# A minibinder against a Caenorhabditis VPS37 domain protein

Target, a VPS37 C-terminal domain-containing protein: MATQLEAMHMELARMDQELADLEVQLVDAHNDFDEFVGDFIDRGLPIQEGDFPDFLEHVDRIITLKERQNALEDRKAALERRVSDSCLVSPCPRLF

Starting binder, 93 residues: SKEKEMEELEKILNRVADYVGSKDDEEDKKKVDVLMDYFEKLKKKKLSPKEMNIFYIYIGYAISTILYPDKANKKRSEKVFERLDKLIEKLEK

In silico complex, binder last:
Amino acid sequence: MATQLEAMHMELARMDQELADLEVQLVDAHNDFDEFVGDFIDRGLPIQEGDFPDFLEHVDRIITLKERQNALEDRKAALERRVSDSCLVSPCPRLF
Amino acid sequence: SKEKEMEELEKILNRVADYVGSKDDEEDKKKVDVLMDYFEKLKKKKLSPKEMNIFYIYIGYAISTILYPDKANKKRSEKVFERLDKLIEKLEK
């Protein structure tokens, strides 16, 4: 029990680190995208016609990282619930 | 190809709609609905490759500002939506 609960807390810590890493990657992906198109949006400077696949790759990376972050947040919440349930000692009389 | 690129952007828009829906943010849901409407209108127009690239870039950037909002992105998002509205109005004339 204690070793399993300790393993759960270690996994939560790993998930927190992965969430922090994902946030850094999101900032980087957005900054890369801003560099790619920002002058066009702000100043109306031309973007070369052949750059659209690279543009889509930037947008795809951002939504992919957001999807990963959302999924990991959901997995973390589920594990937090399991940890809480493992620590419960109180009976639940309302079920009867 | 243009058709493949349009399909890829449409897939991204649907993923963004799912993501925004999961967050229950009404303002962002409205923005995504507007972008979906713009995209459907663009599919019906016969635009040059250059015109299509401009619209797709604006739509993609609007997606990015929805996904990673901060002060600078909010101002850019407003500008991008304004420009999209103007471009669509011009094409519908």
């Amino acid at each position: 029990m204690a070793t399993q609960l300790e393993a759960m807390h270690m996994e939560l810590a790993r998930m927190d680190q992965e969430l922090a890493d994902l946030e850094v990657q999101l900032v980087d992906a957005h900054n890369d995208f801003d560099e790619f198109v920002g002058d066009f949006i702000d100043r109306g400077l031309p973007i070369q016609e052949g750059d659209f696949p690279d543009f889509l790759e930037h947008v795809d990376r951002i939504i992919t990282l957001k999807e990963r972050q959302n999924a990991l947040e959901d997995r973390k919440a589920a594990l937090e619930r399991r940890v809480s349930d493992s620590c419960l000692v109180s009976p639940c009389p309302r079920l009867f | 190809s243009k058709e493949k690129e349009m399909e890829e952007l449409e897939k991204i828009l649907n993923r963004v709609a799912d993501y925004v829906g999961s967050k229950d943010d009404e303002e962002d849901k409205k923005k995504v609905d507007v972008l979906m409407d713009y995209f459907e209108k663009l599919k019906k127009k016969k635009l040059s490759p250059k015109e299509m690239n401009i619209f797709y870039i604006y739509i993609g950037y609007a997606i990015s500002t929805i996904l990673y909002p901060d002060k600078a992105n909010k101002k850019r998002s407003e500008k991008v939506f304004e420009r999209l509205d103007k471009l669509i109005e011009k094409l519908e004339k």

The site is mostly helical, with a hydrophobic face (target F33, V37, F40, I41, F52, F55, L56, V59, I63) bordered by acids (target D34, D42, D60, E67). Binder helices 1 and 3 cover most of it, and helix 4 reaches one edge.

All structures and binding effects here are model predictions, not experimental findings. Each candidate is made from, and compared with, the best design so far, called the parent. Residues belong to the binder unless marked as the target's.

## Helix 3 and its flanks

The predicted binding outcome for S to G at position 22 with K to F at position 50 is a loss. S22 only grazes target N70, neither new residue holds a steady contact, and L9 leaves target L56. Glycine may loosen helix 1, but the contacts do not single out a cause.

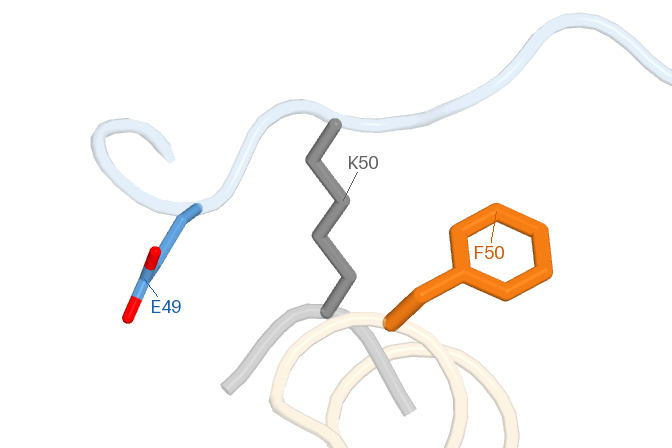
K to F at position 50 near target E49, with the old side chain gray, the new one orange and target residues blue. Throughout, dashed lines are the polar contacts of just the one model drawn; only those that persist from model to model count as bonds in the text.

The expectation is that S to P at position 64 weakens binding. S64 hydrogen-bonds to target H30 and rests on target F33. Proline keeps the latter and adds target I62, but drops the hydrogen bond, and several helix 1 contacts disappear. Lacking a backbone NH, it probably distorts helix 3.

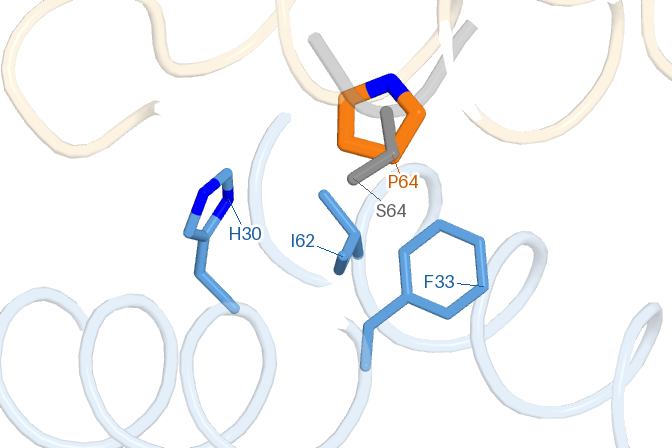
S to P at position 64, with target H30, F33 and I62.

## Helix 4 and the adjoining core

Predicted affinity for the candidate with R to P at position 76 falls sharply. R76 forms salt bridges with target D34 and D42; with proline, the binder has no reliable placement. Both the missing charge and a strained helix 4 could contribute.

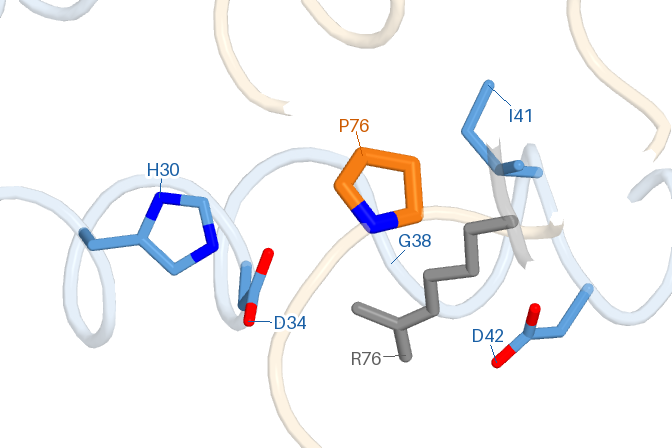
R to P at position 76, overlaid on the parent's pose, with target D34, I41 and D42.

The short version for E to Q at position 5, Y to W at position 61 and R to V at position 76: likely much worse binding. The model cannot dock this candidate with confidence. In the parent, E5 lies against target F52 and L56, while Y61 covers target F33, V37 and I41 and hydrogen-bonds to target D34. Tryptophan may crowd that patch, though losing R76 could suffice.

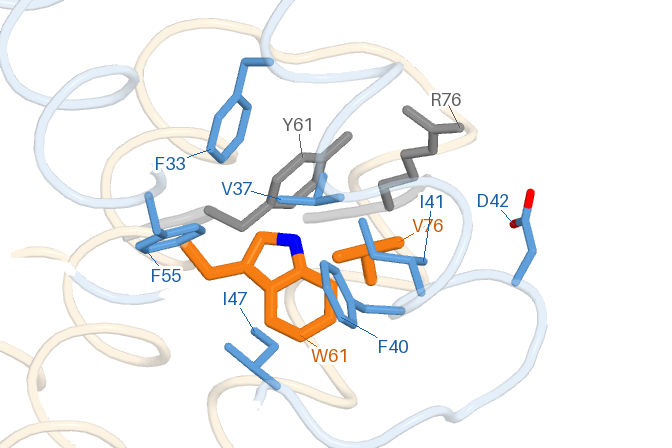
Y to W at position 61 and R to V at position 76, with target F33, V37, I41 and D42.

With K to H at position 50, Y to I at position 56 and S to L at position 64, the binder is predicted to bind far more loosely. H50 brushes target P46, and I56 keeps target F52 while adding target F55. L64 stays on target F33 without serine's hydrogen bond, and L9 and I12 lose contacts. Leucine may be too bulky here, but its effect is not isolated.

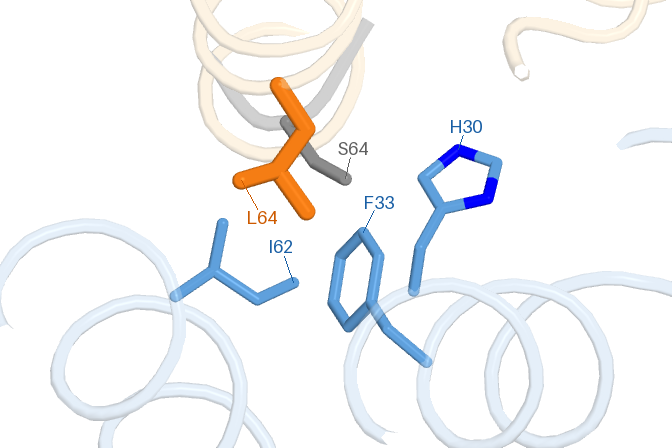
S to L at position 64, with target H30, F33 and I62.

What K to A at position 79 produces is essentially unaltered predicted binding, and the starting design remains the parent. The lysine only skims target I41 and D42, so alanine presumably gives up little. Elsewhere, K2 picks up target E49.

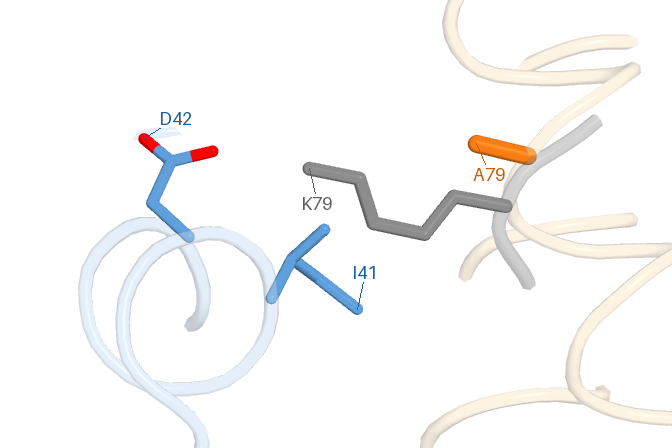
K to A at position 79, with target I41 and D42.

## The central hydrophobic face

The computed binding outcome for N to Q at position 53 with I to V at position 57 is a gain, and this candidate becomes the parent. Position 53 moves from target F52 to target E49. The smaller V57 keeps target I47 and F55, trading target F40 for target I41. Either replacement may improve the fit, and the gain comes despite S64 losing its hydrogen bond to target H30.

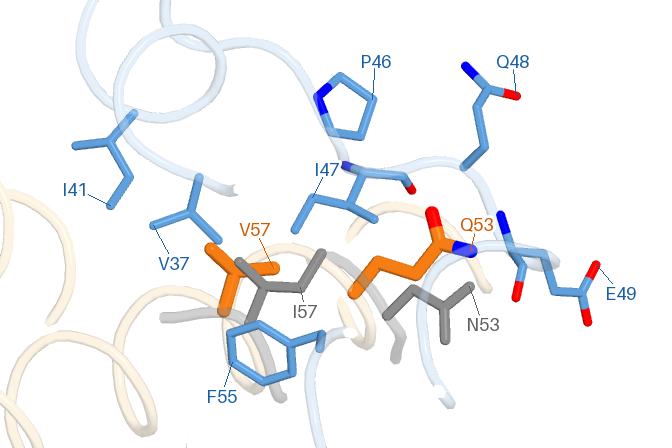
I to V at position 57 and N to Q at position 53, with target I41, I47, E49 and F55.

The model suggests that V to I at position 16 with G to Q at position 60 greatly weakens binding. No dependable complex emerges. In the parent, V16 sits on target I63, and G60 lies just within reach of target F33, F55 and V59. Both replacements add bulk, and glutamine plausibly pushes a polar group into a tight hydrophobic gap.

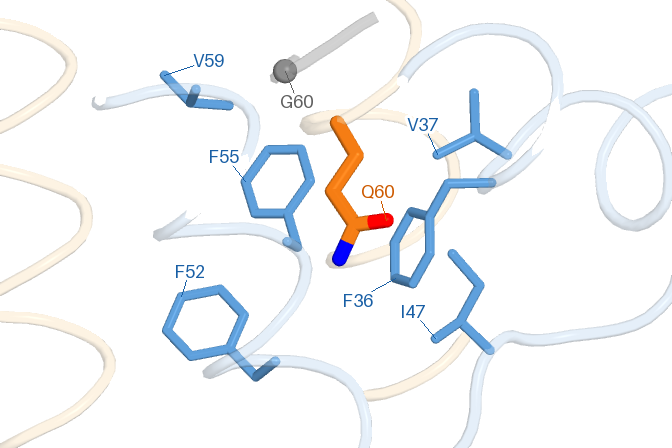
G to Q at position 60, with target V37, F52, F55 and V59.

## The charged rims

Predicted affinity with L to I at position 67 and R to W at position 76 goes down steeply. I67 keeps target I63 and K66 but loses target I62 and the backbone hydrogen bond to target K66. W76 packs broadly and hydrogen-bonds to target D42, yet cannot form arginine's salt bridges. Helix 1 also sheds contacts. As with proline and valine, the result suggests that position 76 needs its charge.

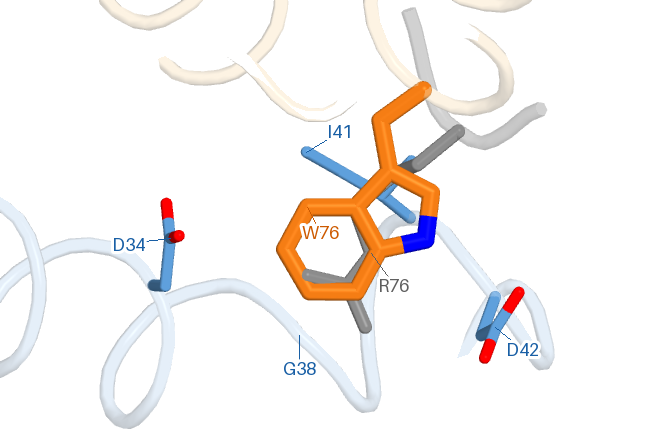
R to W at position 76, with target D34, G38, I41 and D42.

In short, R to F at position 15 likely means much worse binding. R15 pairs with target D60 and E67, hydrogen-bonds to target T64 and lies across target I63. Phenylalanine could mimic only the packing, which probably explains why the binder finds no convincing position.

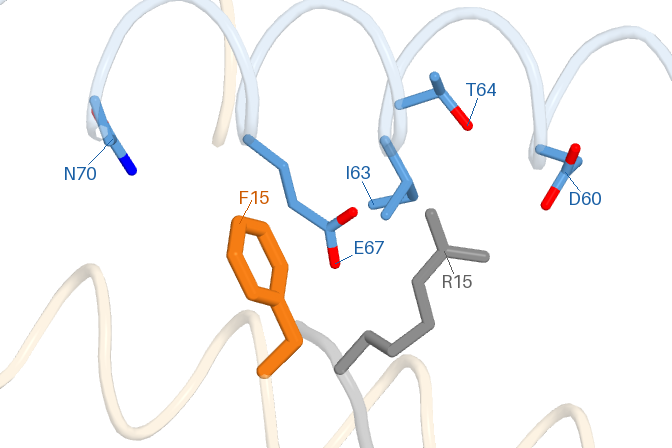
R to F at position 15, with target D60, I63, T64 and E67.

Given I to V at position 63 and R to F at position 83, the binder is expected to hold the target more loosely. Either residue at position 63 only grazes target V59. R83 hydrogen-bonds to the backbone of target I41, whereas F83 has no lasting contact. That lost bond is a plausible cause, even though K79 now reaches the backbone of target D42.

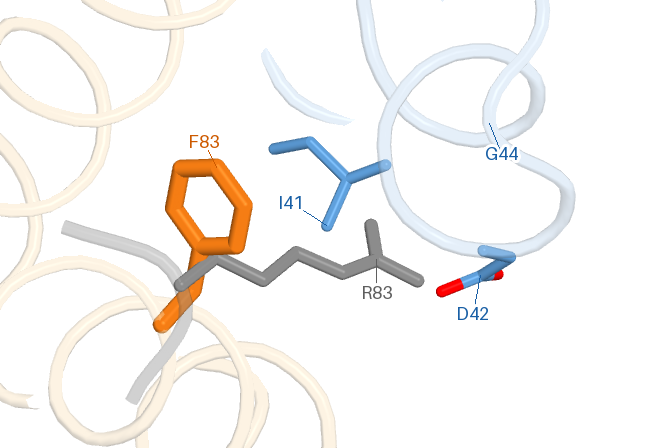
R to F at position 83, with target I41, D42 and G44.

What Y to F at position 61 and Y to L at position 68 produce is weaker predicted binding. F61 retains the hydrophobic contacts but lacks the hydroxyl that bonds to target D34. Y68 hydrogen-bonds to target E23 and covers target L26, V27 and H30, while L68 touches only target H30 and I62. R83 also loses its backbone partner. Polar contacts seem to matter, though the replacements cannot be separated.

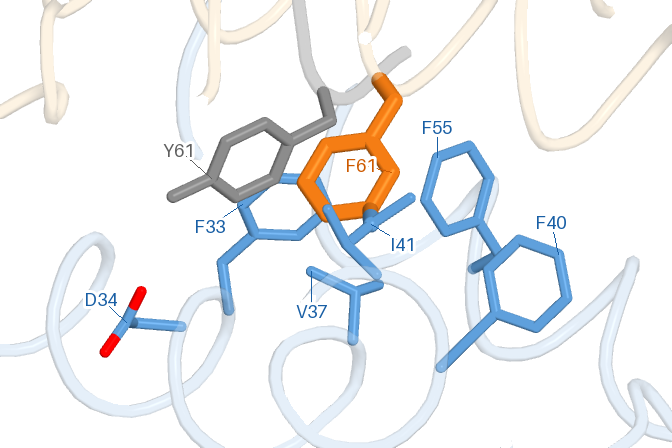
Y to F at position 61, with target F33, D34, V37 and I41.

## The ends of helices 1 and 3

The predicted binding outcome for Q to R at position 53 is a gain, making this the new parent. Arginine keeps target E49 and extends to target I47. Its charge may suit this acidic neighborhood, although no salt bridge appears. S64 regains its bond to target H30, while V57 leaves target F55 and E5 comes close to the like-charged target E49.

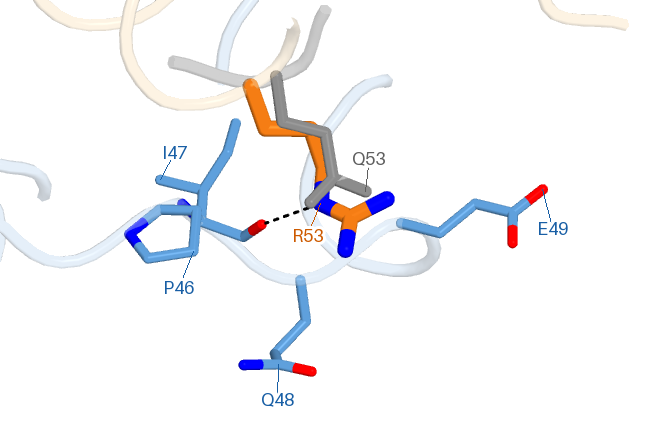
Q to R at position 53, with target I47, Q48 and E49.

The expectation for E to V at position 8 is weaker binding. Both side chains touch target L56, but L9, I12 and Y19 each lose a contact. Valine's branched side chain is a poor helix former and may unsettle helix 1.

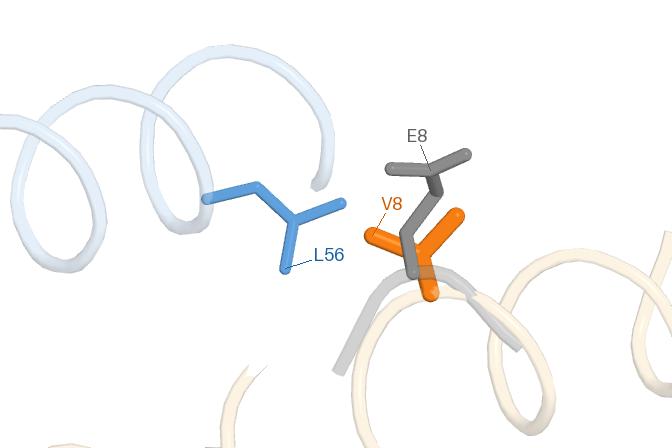
E to V at position 8, with target L56.

Predicted affinity goes through a combined test with E to K at position 8, I to N at position 54 and Y to D at position 68: it rises, and all three carry forward. K8, a good helix former, stays on target L56, while N54 has only a light touch on target P46, where isoleucine packs. D68 gives up target E23, L26 and V27 but forms a salt bridge with target K66 and hydrogen-bonds to target H30, as S64 lets go. S22 bonds to target N70, and E5's like-charge contact disappears. Better charge matching is a reasonable inference, with no single replacement credited.

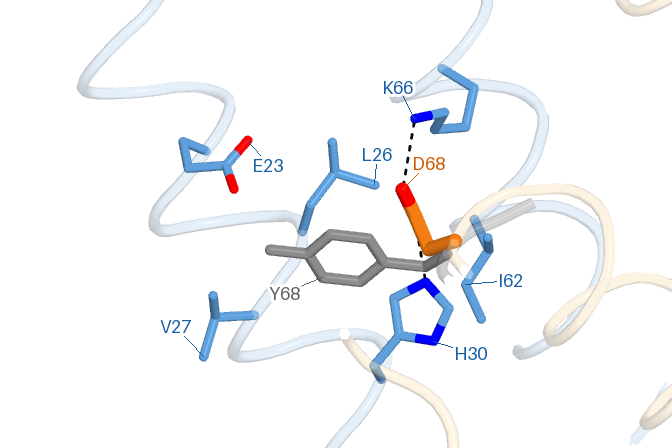
Y to D at position 68, with target E23, H30 and K66.

The short version for K to Q at position 50, K to E at position 74 and K to E at position 90: likely no change, so the parent stands. Position 50 exchanges packing on target P46 for a hydrogen bond to the backbone of target I47, perhaps an even trade. Positions 74 and 90 have no steady contact with either charge.

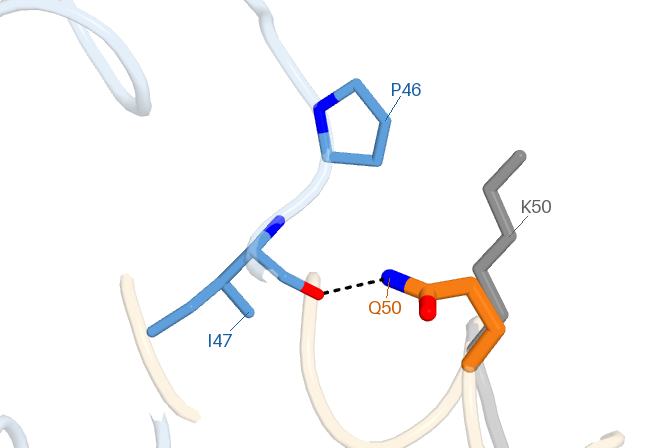
K to Q at position 50, with target P46 and I47.

## The whole interface

The best design overall is this parent: SKEKEMEKLEKILNRVADYVGSKDDEEDKKKVDVLMDYFEKLKKKKLSPKEMRNFYVYIGYAISTILDPDKANKKRSEKVFERLDKLIEKLEK

It carries K8, R53, N54, V57 and D68, docks confidently and is predicted to bind far better than the start. Its K71 forms a salt bridge with target E23 and covers target L26, V27 and H30, the patch Y68 occupies in earlier designs.

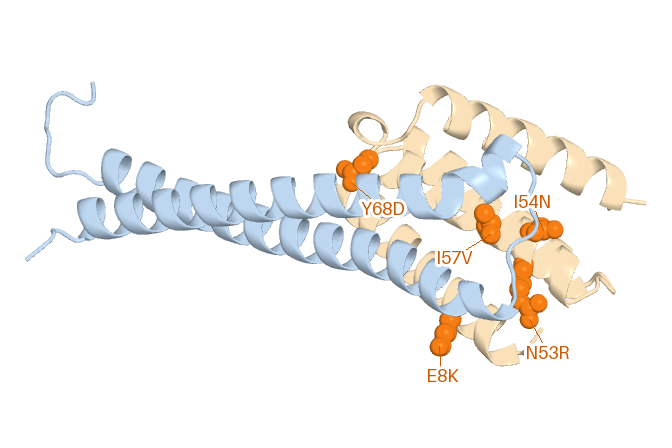
The final complex, with the target pale blue, the binder pale orange and side chains that differ from the start as orange spheres.

The predictions favor a close-fitting hydrophobic center: I12 and V16 on target V59 and I63, V57 on target I41, I47 and F55, and L67 on target I63 and K66. Position 61 appears to suit tyrosine, which both packs and bonds to target D34.

Around that center, they favor matched charges and hydrogen bonds: R15 against target D60 and E67, R76 against target D34 and D42, R53 beside target E49, R83 on the backbone of target I41 and, less certainly, D68 against target K66. They argue against hydrophobic replacements for the anchoring arginines, proline at positions 64 and 76, valine at position 8 and probably added bulk at positions 60 and 64.